Side-chain changes in a nanobody against a DUF493 protein

Our target was a DUF493 domain-containing protein from Flavobacteriaceae.

The target sequence: MLLFCLEMDKKTEEFYIRLKEELSTTSVWPSEYLYKFIVPTSPKKIEEVENAFDNIGAVIQTKQSKNAKYTSVSINVMMESPEHVIEKYIEVSSIEGIISL

The starting nanobody, numbered sequentially along its chain: QVQLVESGGGLVQAGGSLRLSCAASGFTLGDYATAWFRRAPGKEREFVAAIARILGTTYYADSVKGRFTISRDHAKNTVSLQMNSLRPEDTAVYYCAALPAFLDYTPLDDLYDYWGQGTRVTVSA

Backbone model:
């Protein structure tokens, strides 16, 4: 780890640790997992979310809010482990304005 | 097949308390983020409180924070809203809603997939 490679803030790291524990104890893996993200409505941001799930057999649906300011992206996909679930949350977390539900 | 049913509404004097309940059939509420919304006469539906699925984090609208408490009972498959220190402006139809979400909630009502029929709360001066 490089000196400038900052850790995720402590609250975010603790959240993923707890999420991993919960996923490990409540599900048998591999398992079908439903992601739901909200992004500001933008073809580019929607594409960025979709691209994170390319080539893994994901089924993706989108729905706009009533004023079209936000788009909900729902992704149903077979995930191999809690670690893989969390890796995708981290991967998309850099998209400006994304909310992971 | 999927249903949410609210109960516990009624008439109460200002300063009083009331407990709403939301019971689910056809699915397990513990697999969803659950929220309460309300609609006062002549107004848009507004967010009241939510409880996230995974860690059970609770969220409140500023207007109810400190007075209302959302909680979940996994054994009964219910979510409850304890409403204390009620005010006339809390008069509304209260709706339970569910979103298939694992991490968080949203105050955007049109993104919730399942809705109850509502229960009326009237707070008299």

All the structures and binding effects you will meet here came from computation, and none was measured.

We began with Thr106→Leu, in the binder's CDR3 loop. With this change in place, predicted binding fell. Threonine had rested against the target's Ile38 and Leu101, but the leucine variant could not be placed reliably, so its contacts offered no explanation. The starting design remained the current lead.

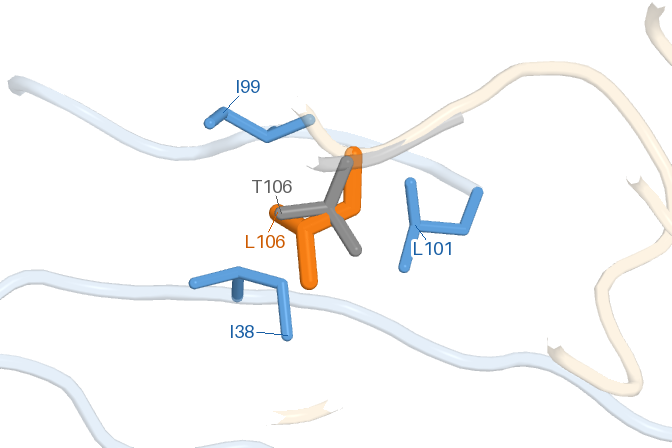
Thr106→Leu near target Ile38 and Leu101, with the old side chain gray, the new one orange and target residues blue, as in every close-up. Here and below, any dashes link polar atoms that lie close in one sampled model; only those that persist from model to model count as bonds in the text.

With Phe102→Asn introduced in CDR3, the binder's predicted affinity rose sharply, and this variant became the current lead. Both residues lay against target Tyr33, but a backbone-to-backbone hydrogen bond with target Leu101 gave way to a bond from asparagine to the backbone of target Leu34. A small amide plausibly suited that strand better than a bulky ring. Elsewhere, binder Leu55 reached target Glu22, and binder Asp113 formed a salt bridge with target Lys63.

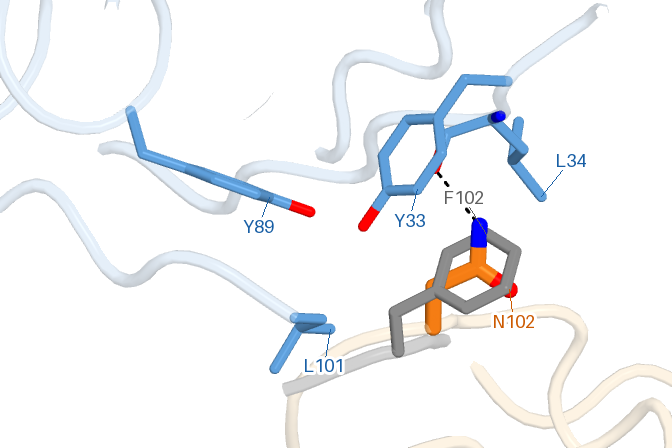
Phe102→Asn beside target Tyr33, Leu34, Tyr89 and Leu101.

Next came Asp110→Glu, further along CDR3. Of the two, the current lead and this variant, neither was predicted to be the better binder, so the lead stayed. The longer acid kept the contacts with target Ser65 and Lys66, including a hydrogen bond to the lysine's backbone, although binder Leu108 lost touch with target Tyr70.

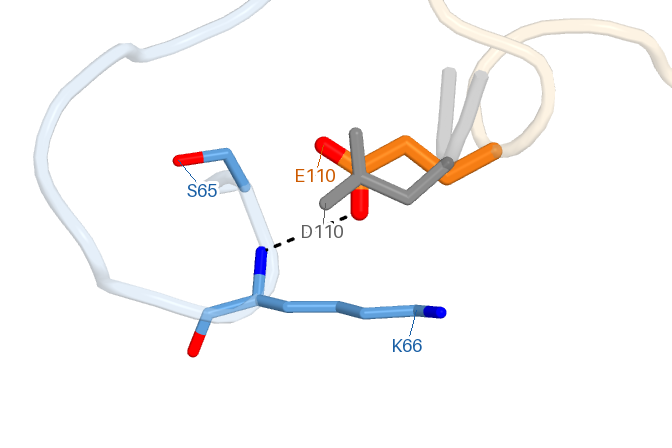
Asp110→Glu beside target Ser65 and Lys66.

After Pro100→Val, also in CDR3, the binder was expected to bind more loosely, and proline stayed. Either residue only grazed target Leu34 and Lys36, while binder Asp113 switched its salt bridge from target Lys63 to Lys36. The direct contacts explained little here. Proline restricts the backbone, so perhaps it helped hold the loop in shape.

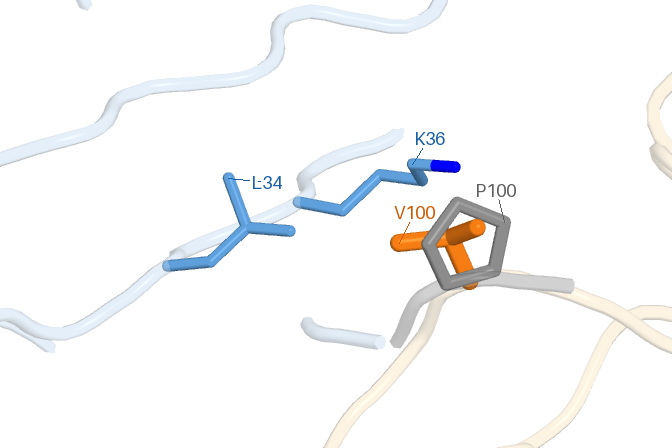
Pro100→Val near target Leu34 and Lys36.

The following step paired Asn102→His with Asp110→Glu. Against the target, this form was predicted to perform far worse than the current lead, and it was dropped. Glutamate kept its hold on target Ser65 and Lys66 and had been neutral alone, which pointed to histidine. Notice that histidine still met target Tyr33 and bonded to Leu34, and even restored the backbone bond with target Leu101. However, the binder lost its Leu55 contact with target Glu22 and its Asp113 salt bridge. The ring may have pushed the loop back toward the arrangement it had with phenylalanine.

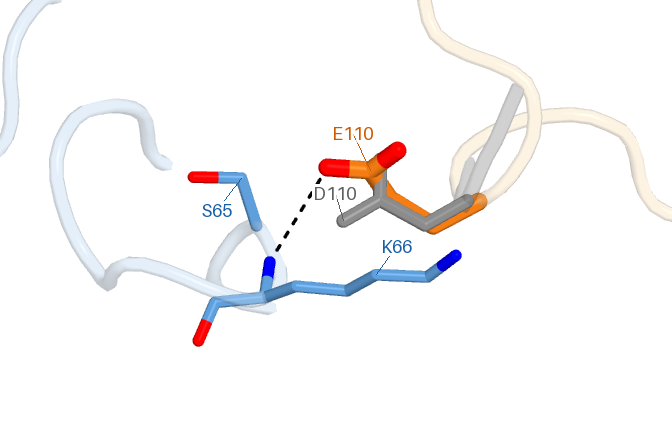
Asp110→Glu, one of the paired changes, beside target Ser65 and Lys66.

As far as predicted binding went, Leu111→Phe in CDR3 was beneficial, and it was carried forward. Leucine had touched target Ile38, Ser65 and Ser72. Phenylalanine kept those partners and extended to target Lys63, Gln64 and Tyr70, which suggested that a broad, flat ring covered this surface of mostly strand residues more fully. Next door, binder Asp110 gained a salt bridge with target Lys66, while binder Asp113 lost its own with target Lys63.

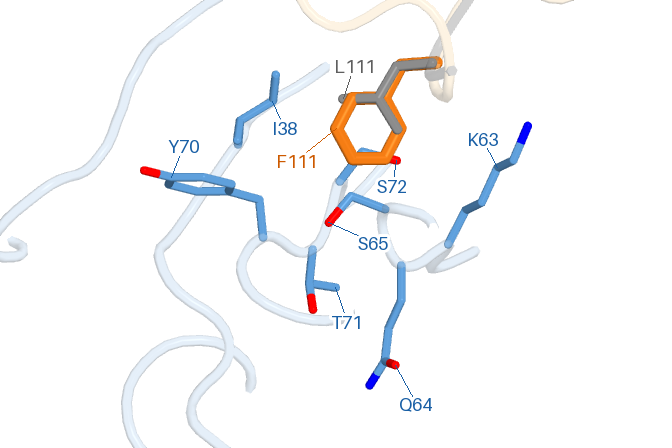
Leu111→Phe among target Ile38, Lys63, Gln64, Ser65, Tyr70 and Ser72.

Then came two CDR3 changes together, Asp104→Asn and Phe111→Ser. With both in place, computed binding fell steeply, and the current lead stood. Aspartate had touched target Leu101, and phenylalanine had covered the patch around target Ile38, but the variant gave no trustworthy bound structure to compare. Losing the large ring was a plausible cause, though this step could not separate the two changes.

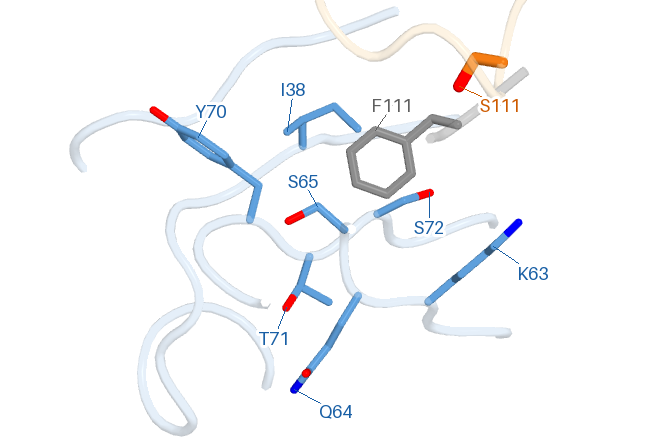
Phe111→Ser, one of the paired changes, among target Ile38, Lys63, Ser65, Tyr70 and Ser72.

With Asp104→Val introduced alone, modelled affinity fell, so aspartate stayed. Both side chains leaned on target Leu101. Elsewhere, binder Phe111 picked up target Thr71, but binder Asp110 lost its salt bridge with target Lys66. You might have expected a greasy residue to suit a neighboring leucine, yet valine branches close to the backbone and may have disturbed the loop.

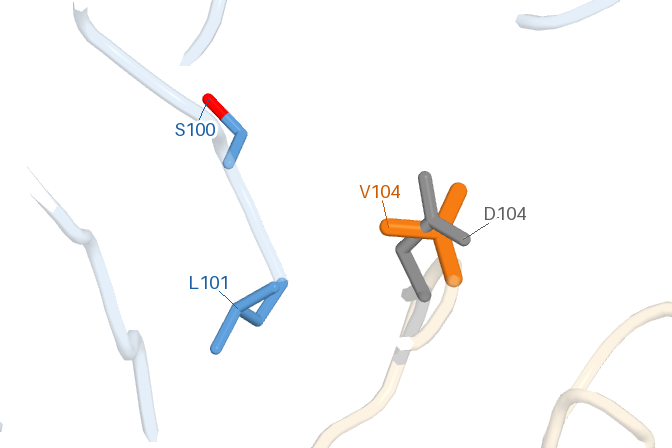
Asp104→Val beside target Ser100 and Leu101.

The next change was Leu103→Asp, in CDR3. Between the current lead and this variant, the better predicted binder was the lead, by a wide margin. Leucine had nestled among target Phe15, Leu19, Tyr89, Ser100 and Leu101, whereas aspartate reached only Phe15. A charged group pays heavily for leaving water, and this largely hydrophobic pocket probably offered little in return. A new salt bridge between binder Arg53 and target Glu22 did not rescue the variant.

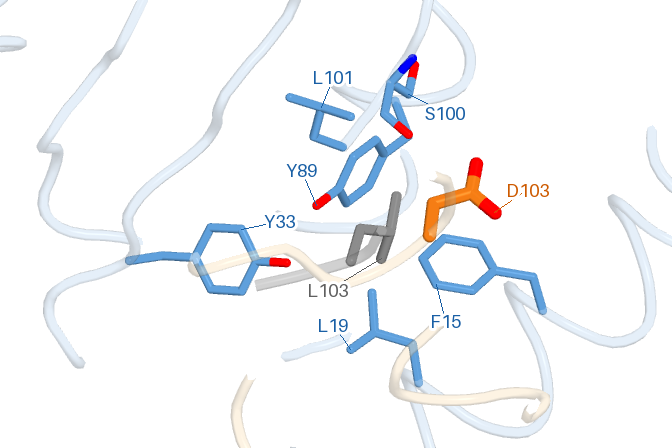
Leu103→Asp among target Phe15, Leu19, Tyr89, Ser100 and Leu101.

Over in CDR2, after Ile54→Leu, the binder was expected to bind more tightly, and this became the current lead. Isoleucine had contacted Leu19 and Glu22 on a target helix, while leucine made clear contact only with Glu22. The contacts therefore did not explain the gain. The two residues have the same size and differ in branching, so a subtle matter of shape may have been involved.

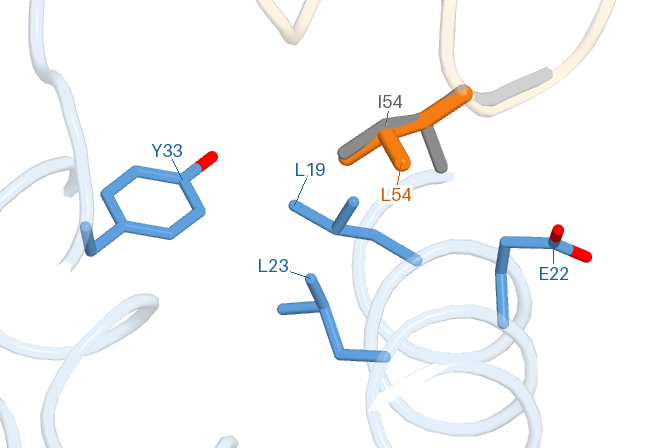
Ile54→Leu near target Leu19, Glu22, Leu23 and Tyr33.

Back in CDR3, Asp104→Asn was combined with Thr106→Tyr. This form was predicted to perform better against the target than the current lead, and both changes were kept. Their partners were the same as before: target Leu101 for asparagine, and target Ile38 and Leu101 for tyrosine. Binder Pro100 settled against target Lys36, while binder Leu108 left target Tyr70 and binder Asp110 lost a backbone hydrogen bond to target Lys63. Tyrosine may have covered its hydrophobic partners well, but neither change was tried alone, so the credit belonged to the pair.

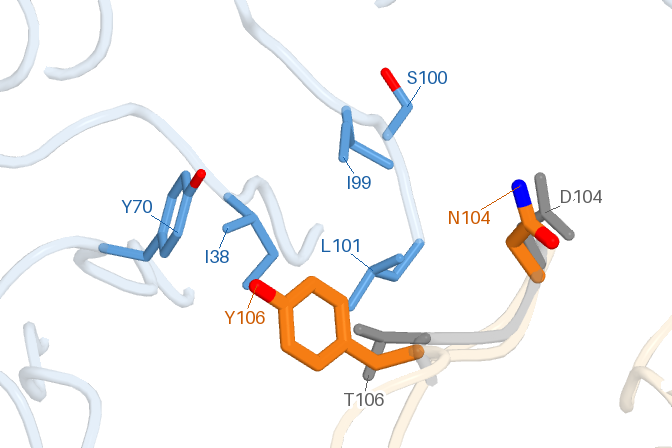
Thr106→Tyr and Asp104→Asn near target Ile38, Tyr70, Ile99, Ser100 and Leu101.

For modelled binding, Ala101→Thr in CDR3 was detrimental, and alanine stayed. Both residues sat against the target's Leu101, and no contact shifted elsewhere. That left the loss unexplained, although there may have been too little room for a branched, more polar side chain.

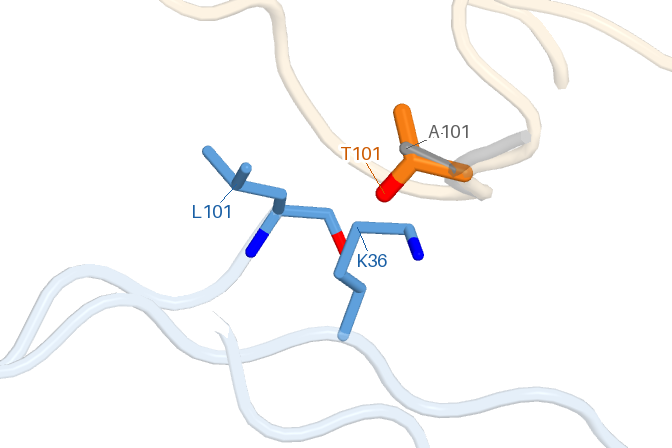
Ala101→Thr beside target Lys36 and Leu101.

Asp110→Glu then returned, this time on the updated lead. With it in place, predicted binding stayed about level, and aspartate was retained. Glutamate still touched target Ser65 and Lys66 and bonded to the lysine's backbone, but the salt bridge disappeared, as did the contact between binder Phe111 and target Tyr70. Apparently neither interaction was decisive in this setting.

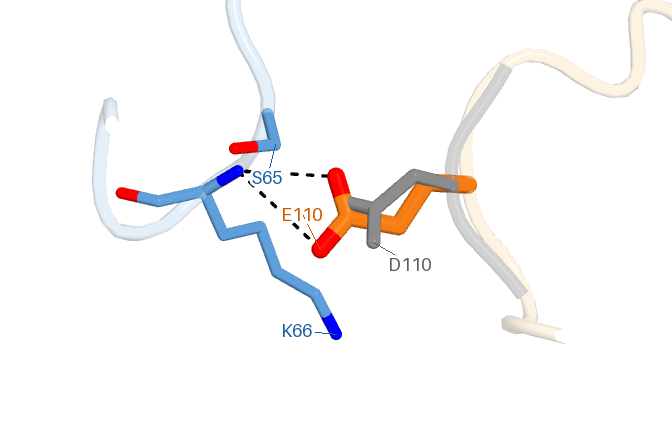
Asp110→Glu next to target Ser65 and Lys66.

With Leu54→Thr introduced in CDR2, computed affinity dropped, and leucine stayed. In the current lead, that leucine only brushed target Leu19, Glu22, Leu23 and Tyr33, whereas threonine made a definite contact with Leu19. Once again, the contacts did not account for the ranking. Threonine, like isoleucine, branches at its first side-chain carbon, and this position may have disfavored that shape.

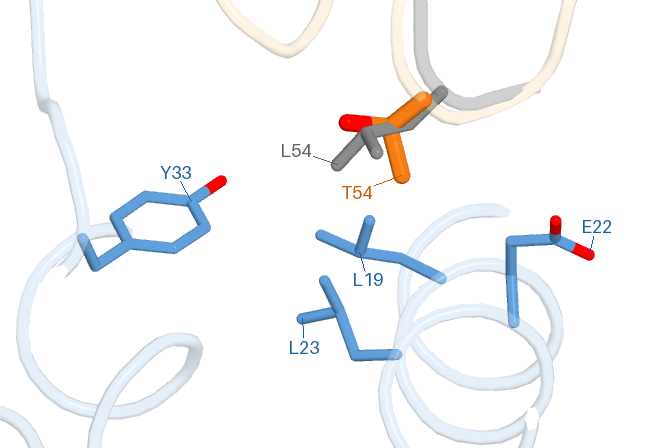
Leu54→Thr near target Leu19, Glu22, Leu23 and Tyr33.

Another step brought Asn102→Trp together with Tyr106→Trp. Of the current lead and this variant, the lead was by far the better predicted binder, and it was kept. Binder Trp102 spread across target Leu19, Glu22, Leu23 and Tyr33 but lacked the hydrogen bond to target Leu34. Binder Trp106 held on to target Ile38 and traded Leu101 for Tyr70. The binder also lost its Leu99 contact with target Lys36 and its Asp110 salt bridge. The added bulk may have displaced the loop, though the blame could not be assigned to either ring.

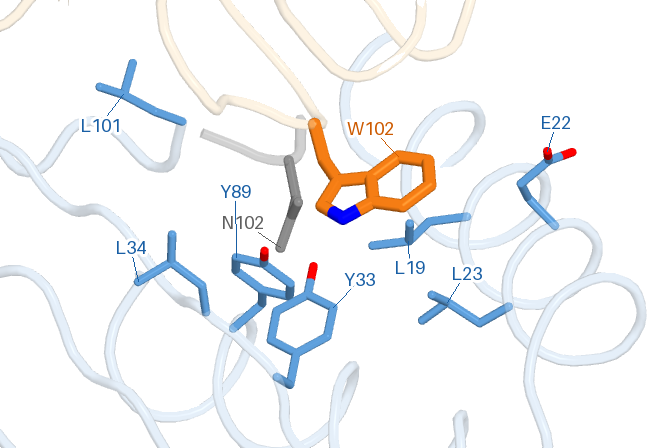
Asn102→Trp, one of the paired changes, among target Leu19, Glu22, Leu23, Tyr33 and Leu34.

After Leu99→Tyr in CDR3, the binder was expected to bind far more loosely, so leucine remained. Tyrosine kept the contact with target Lys36 and added one with target Leu101. Meanwhile, binder Pro100 moved from target Lys36 to Leu34, and binder Asp110 lost its salt bridge with target Lys66. One reading was that the larger side chain gained its extra reach by unsettling the rest of the loop.

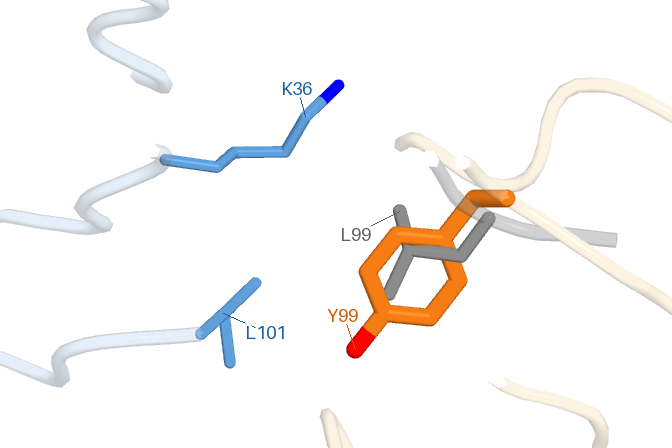
Leu99→Tyr beside target Lys36 and Leu101.

The best design of the series therefore carried Ile54→Leu, Phe102→Asn, Asp104→Asn, Thr106→Tyr and Leu111→Phe. It was predicted to bind far better than the starting nanobody, and its interface was modelled with confidence.

Its sequence: QVQLVESGGGLVQAGGSLRLSCAASGFTLGDYATAWFRRAPGKEREFVAAIARLLGTTYYADSVKGRFTISRDHAKNTVSLQMNSLRPEDTAVYYCAALPANLNYYPLDDFYDYWGQGTRVTVSA

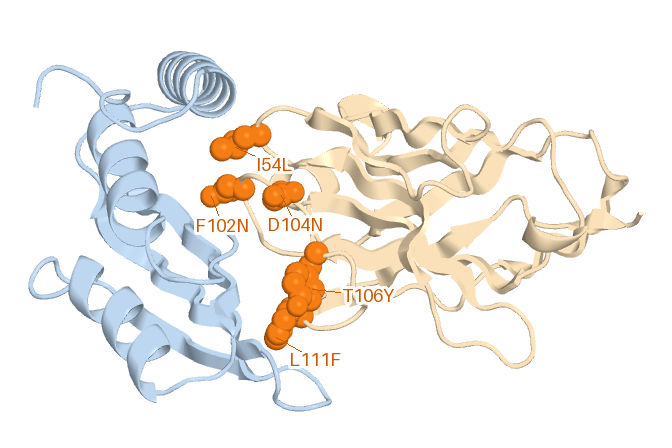
The whole final complex, with the target pale blue, the binder pale orange and the side chains that differ from the start as orange spheres.

So what did this target want from a binder? The predictions favored an interface carried mainly by CDR3. At its heart were a small amide at binder position 102, bonding to the backbone of target Leu34, a hydrophobic leucine at 103, tucked among target Phe15, Leu19, Tyr89 and Leu101, and an aromatic ring at 111, covering the surface around target Ile38 and Ser72.

Around these, the predictions favored keeping the binder's Leu99, Pro100 and Ala101, and taking Asn104 and Tyr106 as a pair. Binder Asp109, which was never varied, and Asp110 faced target Lys66, with either acid serving at 110. In CDR2, leucine ranked best of the residues tried at 54, while the unchanged Leu55 lay along target Phe15, Arg18 and Glu22.

The choices to avoid in the binder, as predicted, were above all aspartate at 103, tyrosine at 99 and, it appeared, rings at 102. Valine at 100 or 104, threonine at 54 or 101, and leucine at 106 also ranked lower, and serine at 111 was suspect. Touching more of the target was not enough by itself, since the predictions favored side chains whose size and polarity seemed to suit their particular spot.